Designing a minibinder against ComFB

The surface this binder covers is a mostly helical patch of the late competence development protein ComFB from Oceanospirillales, where aromatic and aliphatic side chains lie among polar and charged ones. The binder is a helical protein of 92 residues. The complexes described here are models, and every outcome is a prediction drawn from them, with nothing measured.

The target sequence, possibly one domain of the protein: MTIEADIKNFYENLVVEELYQKNQQQLFETSELEDIACVALNHLPPRYYRHSVDMAFYLSRQELGEMRKKVEEAVEIGIKVVSEKKR

The starting binder: SKEKEEEYFEKIIETLFLKALFEMQDEVKKLKTNEEKKKKLSKLMSKSGDVAKDFLEKNGFPTEAENLSDEEIDEFIKKVEEKRKEFILKNQ

The predicted pose of the binder on its target:
Amino acid sequence: MTIEADIKNFYENLVVEELYQKNQQQLFETSELEDIACVALNHLPPRYYRHSVDMAFYLSRQELGEMRKKVEEAVEIGIKVVSEKKR
Amino acid sequence: SKEKEEEYFEKIIETLFLKALFEMQDEVKKLKTNEEKKKKLSKLMSKSGDVAKDFLEKNGFPTEAENLSDEEIDEFIKKVEEKRKEFILKNQ
């Protein structure tokens, strides 16, 4: 089965960029960022697509704003979970 | 900061639309006539929401293809190819 190359989740891109922005003070190592991303993605609904055209041209400002808010909330959850484990 | 958050978000959206334009260019290049190319572009652009239309305008692309001349279609394809070359150079 070879479906891994052609299926993308748009929330993965958004989570990664949110984490990059939030980790500007270098508070987390790469492995911790990966743990945060996993927690965040598990709190987000899937948004799968194959071709960028299918995602790009149907995206509304309202949907985009809702996705952004969900990502911010999910990443904050992931940060809290990982930060508690560091104690 | 909020300004850096908006910058990163905008770059994600820009990359998504650039890749969509590259995919569209690849599909259009497979077509043999400008009439077929115009039909394909018109169909894709007619489905465009407000985010896509703002991106196209910001980058100097037409937002509708229905009334484009053969020369304007060729110009559209050339502009996408220029953006593709820029994208490849930036990501080397």
């Amino acid at each position: 089965m070879t479906i891994e190359a052609d299926i993308k989740n748009f929330y993965e891109n958004l989570v990664v960029e949110e984490l990059y922005q939030k980790n500007q003070q270098q508070l987390f190592e790469t492995s911790e960022l990966e743990d945060i991303a996993c927690v965040a993605l598990n709190h987000l609904p899937p948004r799968y697509y194959r071709h960028s055209v299918d995602m790009a041209f149907y995206l509304s400002r309202q949907e985009l704003g809702e996705m952004r808010k969900k990502v911010e909330e999910a990443v904050e959850i992931g940060i809290k979970v990982v930060s508690e484990k560091k104690r | 900061s909020k300004e850096k958050e908006e910058e990163y978000f905008e770059k994600i959206i820009e990359t998504l639309f650039l890749k969509a334009l590259f995919e569209m260019q690849d599909e259009v290049k497979k077509l043999k006539t400008n009439e077929e190319k115009k039909k394909k572009l018109s169909k894709l652009m007619s489905k465009s929401g407000d985010v896509a239309k703002d991106f196209l305008e910001k980058n100097g692309f037409p937002t509708e293809a229905e009334n484009l001349s053969d020369e304007e279609i060729d110009e559209f394809i050339k502009k996408v190819e220029e953006k593709r070359k820029e994208f490849i150079l930036k990501n080397q």

At the start, the binder's first helix runs from target Q21 and K22, across F10, L14 and L64, to S52 and V53. Its second and third helices and the loop between them meet target residues F57 to R61. Mutations always refer to the binder. Each mutant is made from the template, the best design so far, and replaces it only by ranking better.

What happens with K19E/L56F, in the first and third helices?

Prediction: The ranking is about the same. E19 makes a hydrogen bond to target S52, which K19 only grazed, but binder E23 loses its own bond to that serine. F56 and binder M24 both gain contact with target F57, to no clear benefit. Neither mutation is kept.

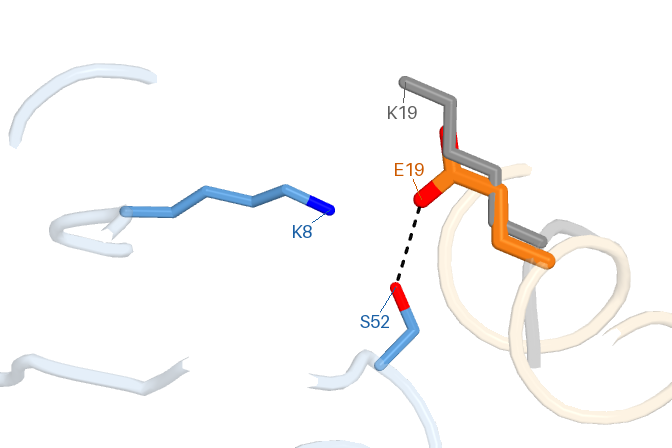
K19E near target K8 and S52, with the old side chain in gray, the new one in orange and target residues in blue. Dashes in these pictures mark polar contacts in a single prediction; a bond that most other predictions lack is treated as absent in the text.

How does L16R/K47E fare, with charge changes in the first and second helices?

Prediction: It ranks far worse, and the model cannot place the binder reliably. L16 lay against target F10, S52, M55 and A56, a largely nonpolar spot that may tolerate a charge poorly. K47, which rested on target Y58, could matter too.

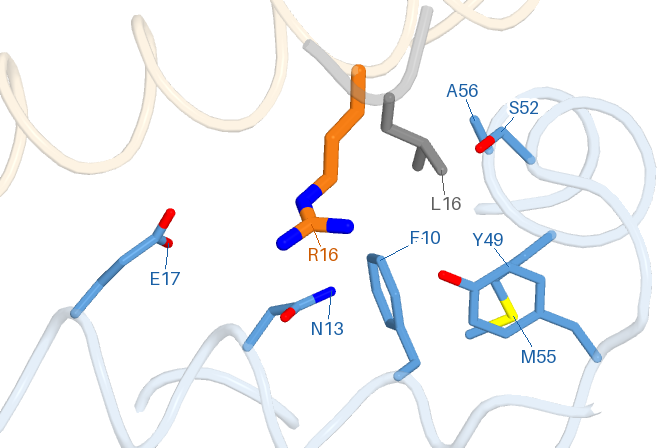
L16R with target F10, S52, M55 and A56.

What about L16M/L44I, which exchanges nonpolar side chains in the same two helices?

Prediction: This pair is expected to hurt. M16 trades target S52 for L59, and I44 sits closer to target V53 and F57 than leucine did, while binder D50 stops leaning on target R61. The contacts give no clear reason for the decline.

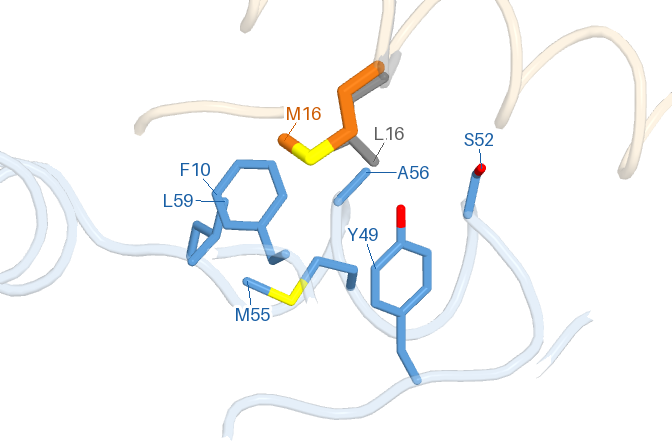
L16M with target F10, M55, A56 and L59.

What does Y8H/E23D do at opposite ends of the first helix?

Prediction: The calculation disfavors it. H8 stays against target Q21 and adds a hydrogen bond. D23 keeps a bond to target S52, but loses the glutamate's backbone bonds to S52 and V53 and its packing along H51 to V53. Aspartate, one carbon shorter, may lack the reach.

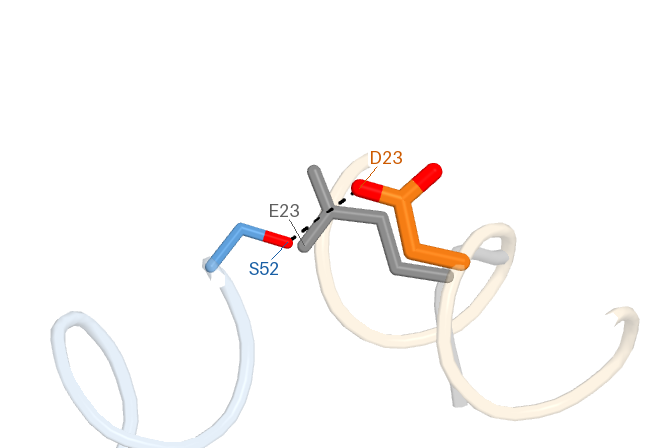
E23D beside target S52, with the template overlaid on the mutant.

How does F9H/E23D/D50E/V51I compare?

Prediction: Predicted affinity is far lower, and no dependable arrangement of the complex emerges. F9 had nestled among target L14, L64 and R68, where polar histidine is plausibly a poor substitute. The shorter residue 23 recurs, and positions 50 and 51 both faced target R61, so the cause may be shared.

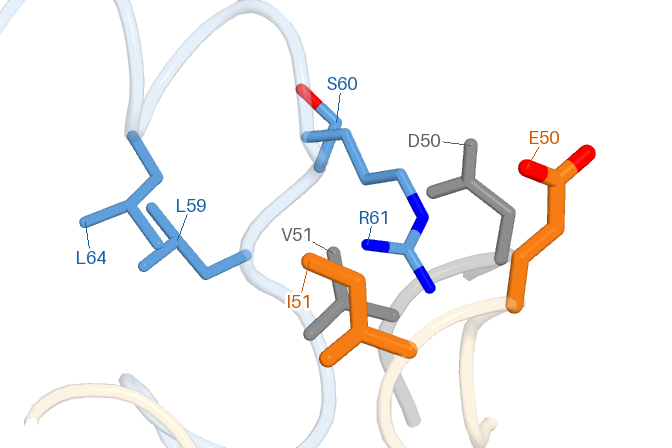
V51I and D50E with target L59, S60, R61 and L64.

What follows from F17R/V51G, in the first and third helices?

Prediction: The mutant ranks better and becomes the template. F17 touched only target A56, whereas R17 lies along A56 and F57 and hydrogen-bonds to the A56 backbone. Arginine suits such a site, with a hydrocarbon stem for packing and a tip that donates hydrogen bonds. G51 gives up most of valine's contact with target L59 to R61, yet binder L21 and F55 now reach target F57. Removing the valine may let the helices settle there, though the two mutations cannot be judged apart.

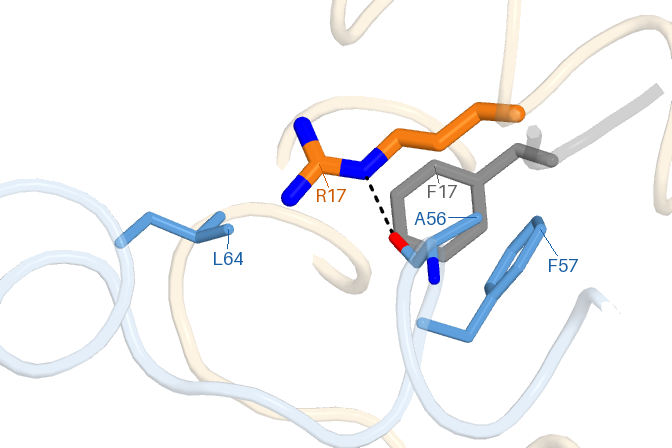
F17R with target A56, F57 and L64.

Where does F9S/A52V lead?

Prediction: It is strongly disfavored. S9 hydrogen-bonds to target R68 but abandons L14 and L64, while V52 touches target F57 as alanine did. The binder shifts, breaking the salt bridges from its E5 to target K22 and its E6 to target R68. Together with the histidine mutant, this suggests that position 9 needs a large nonpolar side chain.

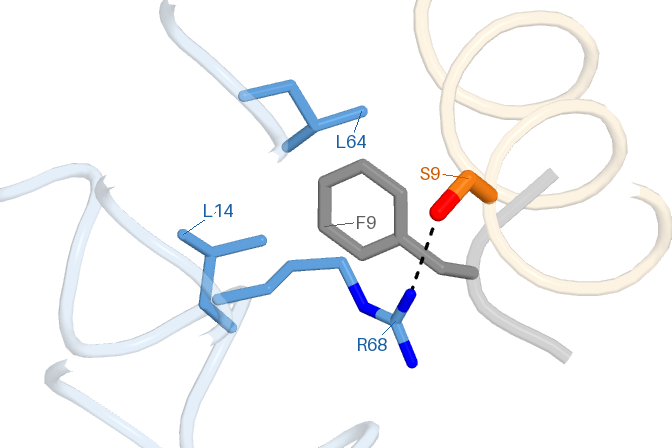
F9S with target L14, L64 and R68.

What is the effect of K4E/Y8F/L16Y/L44F, spread over the first two helices?

Prediction: Predicted affinity is higher, and all four enter the template. F8 contacts target E17 as well as Q21. Y16 keeps target F10 and adds packing and a hydrogen bond with N13. F44 extends leucine's contact with target V53 and F57 to Y58. E4, like the lysine, hardly meets the target. Broad rings covering more surface are a likely explanation, but no one mutation can take the credit.

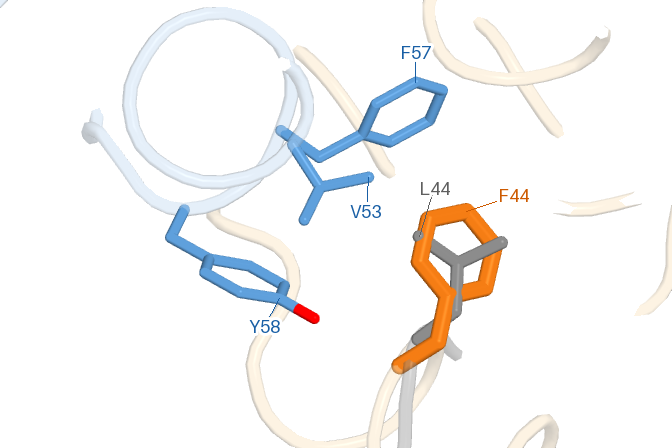
L44F with target V53, F57 and Y58.

What if F44D/F55Y is made in the second and third helices?

Prediction: The pair is expected to hurt badly. D44 retains only target V53, losing F57 and Y58, and Y55 has no lasting contact where F55 met target F57. A small charged group is probably a poor partner for these aromatic rings.

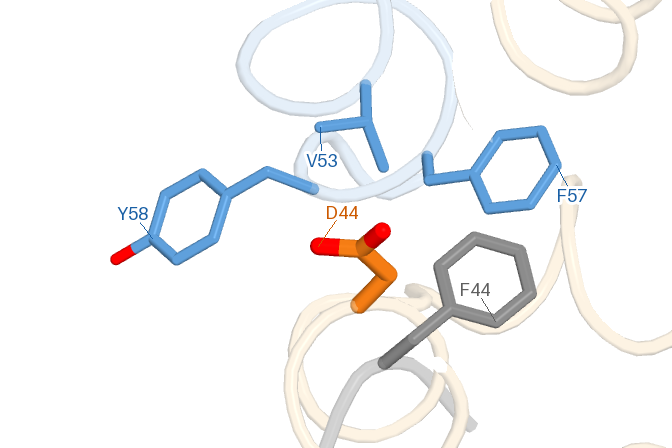
F44D with target V53, F57 and Y58.

How does E5N/F8H/K47I/G49N rank?

Prediction: Far worse. N5 loses the salt bridge to target K22, and H8 swaps packing against target E17 for a bond to its backbone. I47 still meets target Y58. In the loop, N49 keeps the backbone bond to target F57 and adds bonds to the F57 and L59 backbone, but binder D50 lets go of target R61 entirely. The added hydrogen bonds apparently cannot offset the losses.

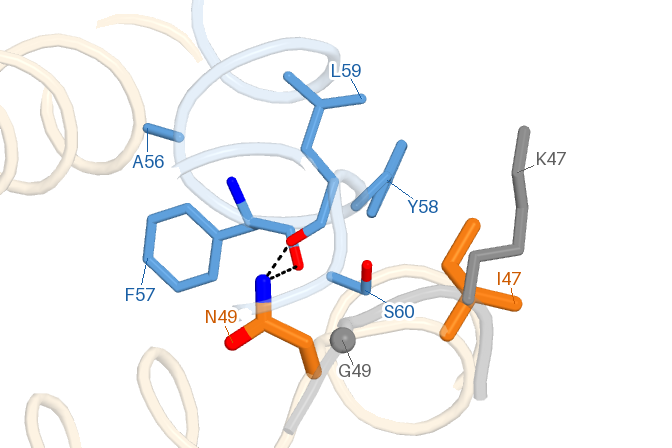
G49N and K47I with target F57, Y58 and L59.

What comes of F44I/S48M, in the second helix and the following loop?

Prediction: Its predicted affinity is lower. M48 gains contact with target F57, but I44 holds only Y58, and binder F55 and L56 both leave F57. Isoleucine at 44 has now appeared in two disfavored mutants, hinting that its branched shape fits poorly.

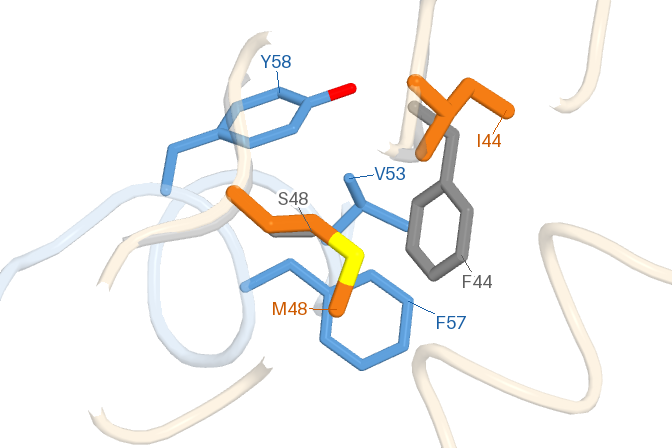
F44I and S48M with target V53, F57 and Y58.

What does the calculation make of E5K/F8L/I13V/S48T?

Prediction: It disfavors the set heavily. K5 puts a positive charge beside target K22, replacing a salt bridge with likely repulsion. L8 loses target E17, and the smaller V13 loses target F10 and only brushes L64. T48 remains as peripheral as serine. The first helix thus seems to lose its grip in several places.

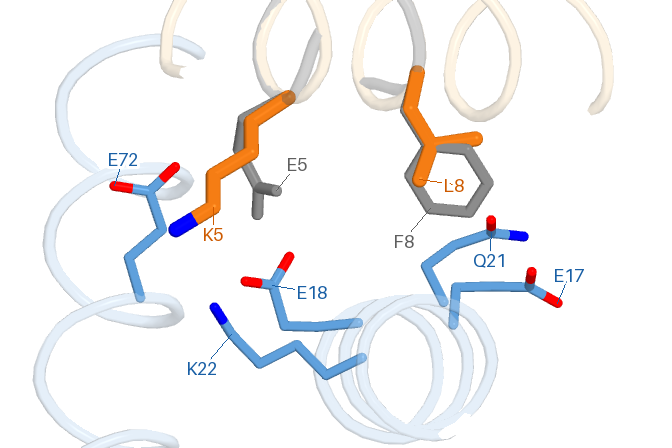
E5K and F8L with target E17, Q21, K22 and E72.

How about S48R/D50W, in the loop and at the start of the third helix?

Prediction: This ranks far worse. D50 held target R61 through packing, a backbone hydrogen bond and a salt bridge, whereas W50 finds no stable partner. R48 scarcely reaches target F57, and the binder shifts. Losing the acid that paired with R61 is a plausible cause.

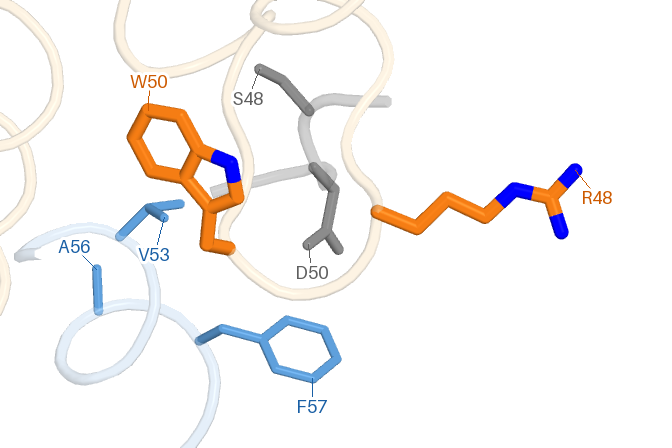
D50W and S48R near target V53, A56 and F57, with the template overlaid on the mutant.

What happens with I12T/T15K, one turn apart in the first helix?

Prediction: The calculation favors it, and both mutations join the template. T15 had no consistent contact, but K15 forms a salt bridge with target E17. T12 rests against that same glutamate, as isoleucine did. A positive charge and a small polar neighbor probably suit this acidic spot together.

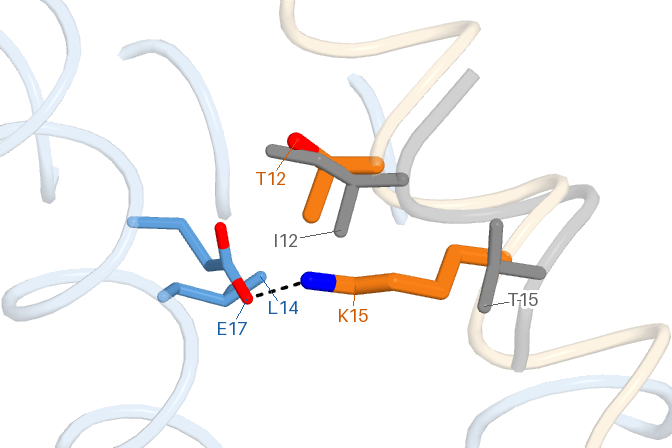
I12T and T15K with target L14 and E17.

What is expected of E6Q/S48N, in the first helix and the loop?

Prediction: A large drop in predicted affinity. N48 gains contact with target F57 and a hydrogen bond to Y58. Uncharged Q6, however, loses the salt bridge to target R68 and bonds to R61 as the binder slides, and binder E5 parts from target K22. These charge pairs may help hold the first helix in register.

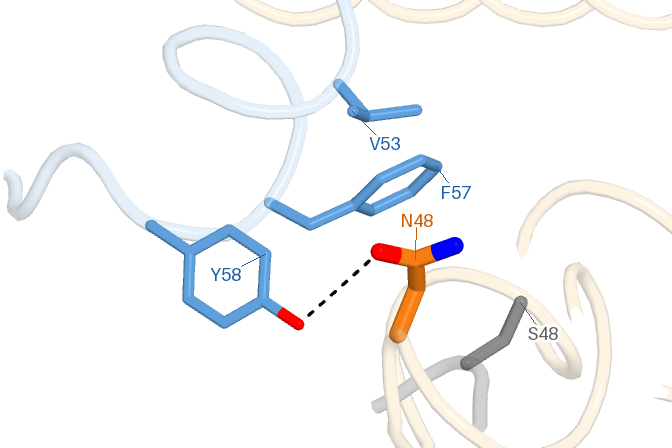
S48N near target V53, F57 and Y58, with the template overlaid on the mutant.

Where does E6A/L21V/E23Q/S48R stand?

Prediction: It ranks far worse than the template. A6 cannot bridge to target R68, V21 nearly loses target F57, and Q23 lacks the bond to target S52. Binder I13 and Y16 also come off target F10. R48 gains contact with target F57, which seems too little to compensate.

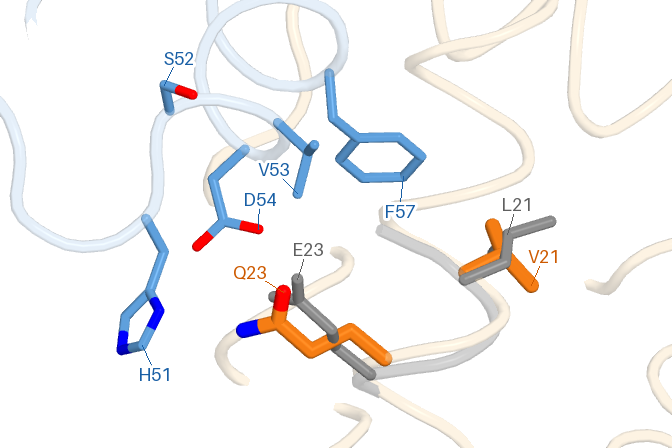
E23Q and L21V with target H51, S52, V53 and F57.

How does Y16H/E23I/K47I/L56Y fare across all three helices?

Prediction: It is expected to hurt greatly. The binder docks differently, with H16 leaving target F10 and N13 for Y49, H51 and M55. I23 cannot hydrogen-bond through its side chain, I47 moves from target Y58 to S52, and Y56 loses target F57. With so much rearranged, the new contacts say little about any single mutation.

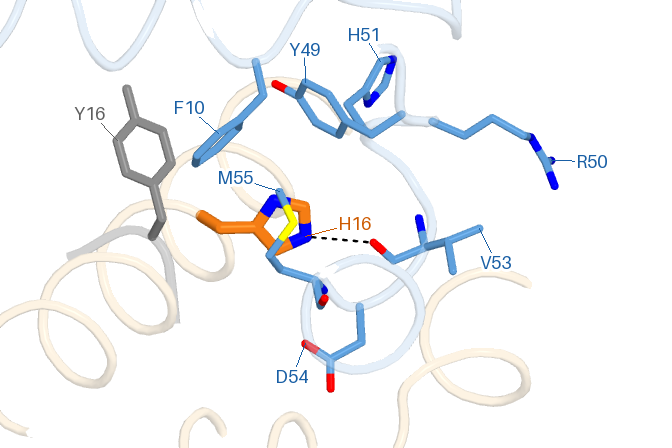
Y16H with target Y49, H51, V53 and M55.

What results from E5D/I13V/D54V/F55L, in the first and third helices?

Prediction: The mutant is strongly disfavored. V13 loses target F10 and L64, V54 forfeits a salt bridge to target R61, and L55 loses target F57. The binder shifts, and D5 pairs with target R68 instead of K22. Keeping the charge at 5 does not preserve the arrangement when these other supports go.

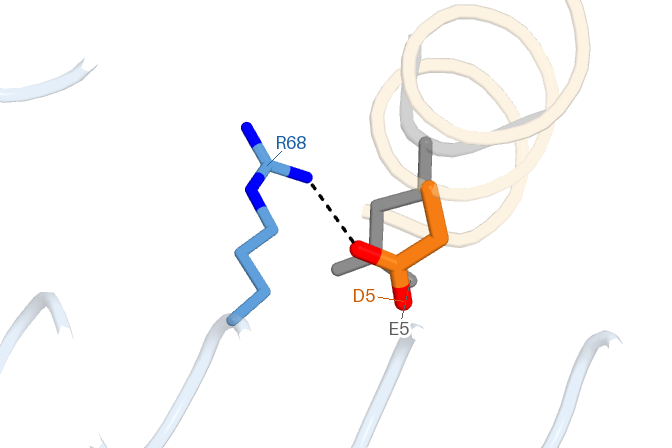
E5D beside target R68, with the template overlaid on the mutant.

And what of E5P/A52R, also in the first and third helices?

Prediction: Affinity is computed to be far lower. P5 loses the bridge to target K22 and may distort the helix, and binder E6 loses target R68. R52 still touches target F57, but binder A20 and L21 no longer do, perhaps because arginine crowds a space that alanine fitted.

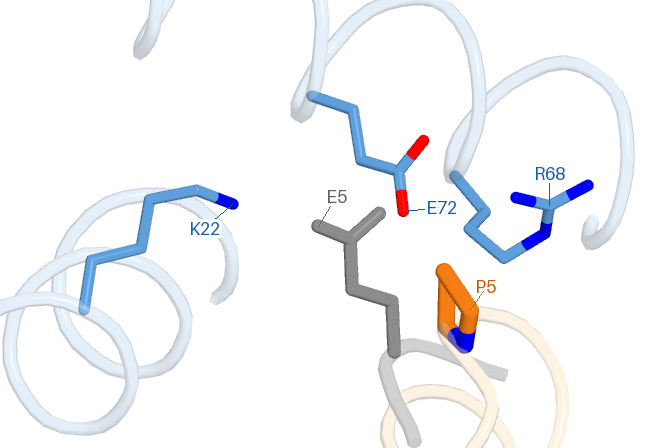
E5P with target K22, R68 and E72.

The best design is therefore the template carrying K4E/Y8F/I12T/T15K/L16Y/F17R/L44F/V51G. It ranks far better than the start, and its interface is modeled with confidence.

Its sequence: SKEEEEEFFEKTIEKYRLKALFEMQDEVKKLKTNEEKKKKLSKFMSKSGDGAKDFLEKNGFPTEAENLSDEEIDEFIKKVEEKRKEFILKNQ

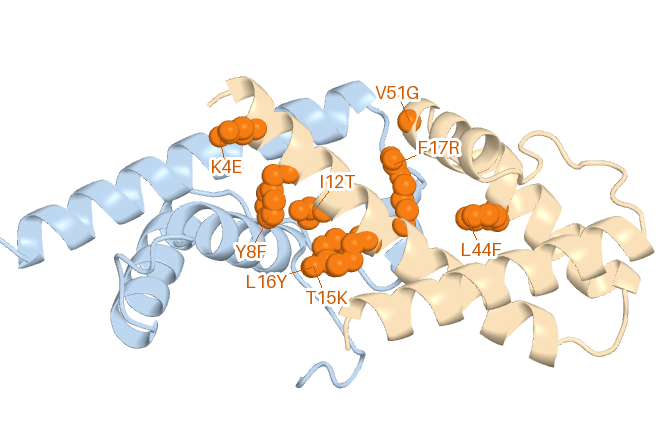
The final complex, with the target in pale blue, the binder in pale orange and side chains that differ from the start as orange spheres.

Since every mutant combines mutations, preferences at single positions are inferences. The predictions favor a close, mostly nonpolar enclosure of target F57, built from binder A20, L21, F44, A52, F55 and L56, with R17 and G49 hydrogen-bonding to the target backbone there. They also favor large nonpolar side chains at binder 9 and 13, against target L14, L64 and F10, and broad rings at 8 and 16, against target Q21 and F10.

Around this core, the calculation favors matched charges: binder E5 with target K22, E6 with R68, K15 with E17, and both D50 and D54 with R61. Glutamate at binder 23 supplies a hydrogen bond to target S52. The changes to avoid are removing those acids, shrinking the nonpolar side chains, putting polar residues at 9 or 44, and adding bulk at 52. An extra hydrogen bond is not expected to help when it comes at the cost of existing packing or salt bridges.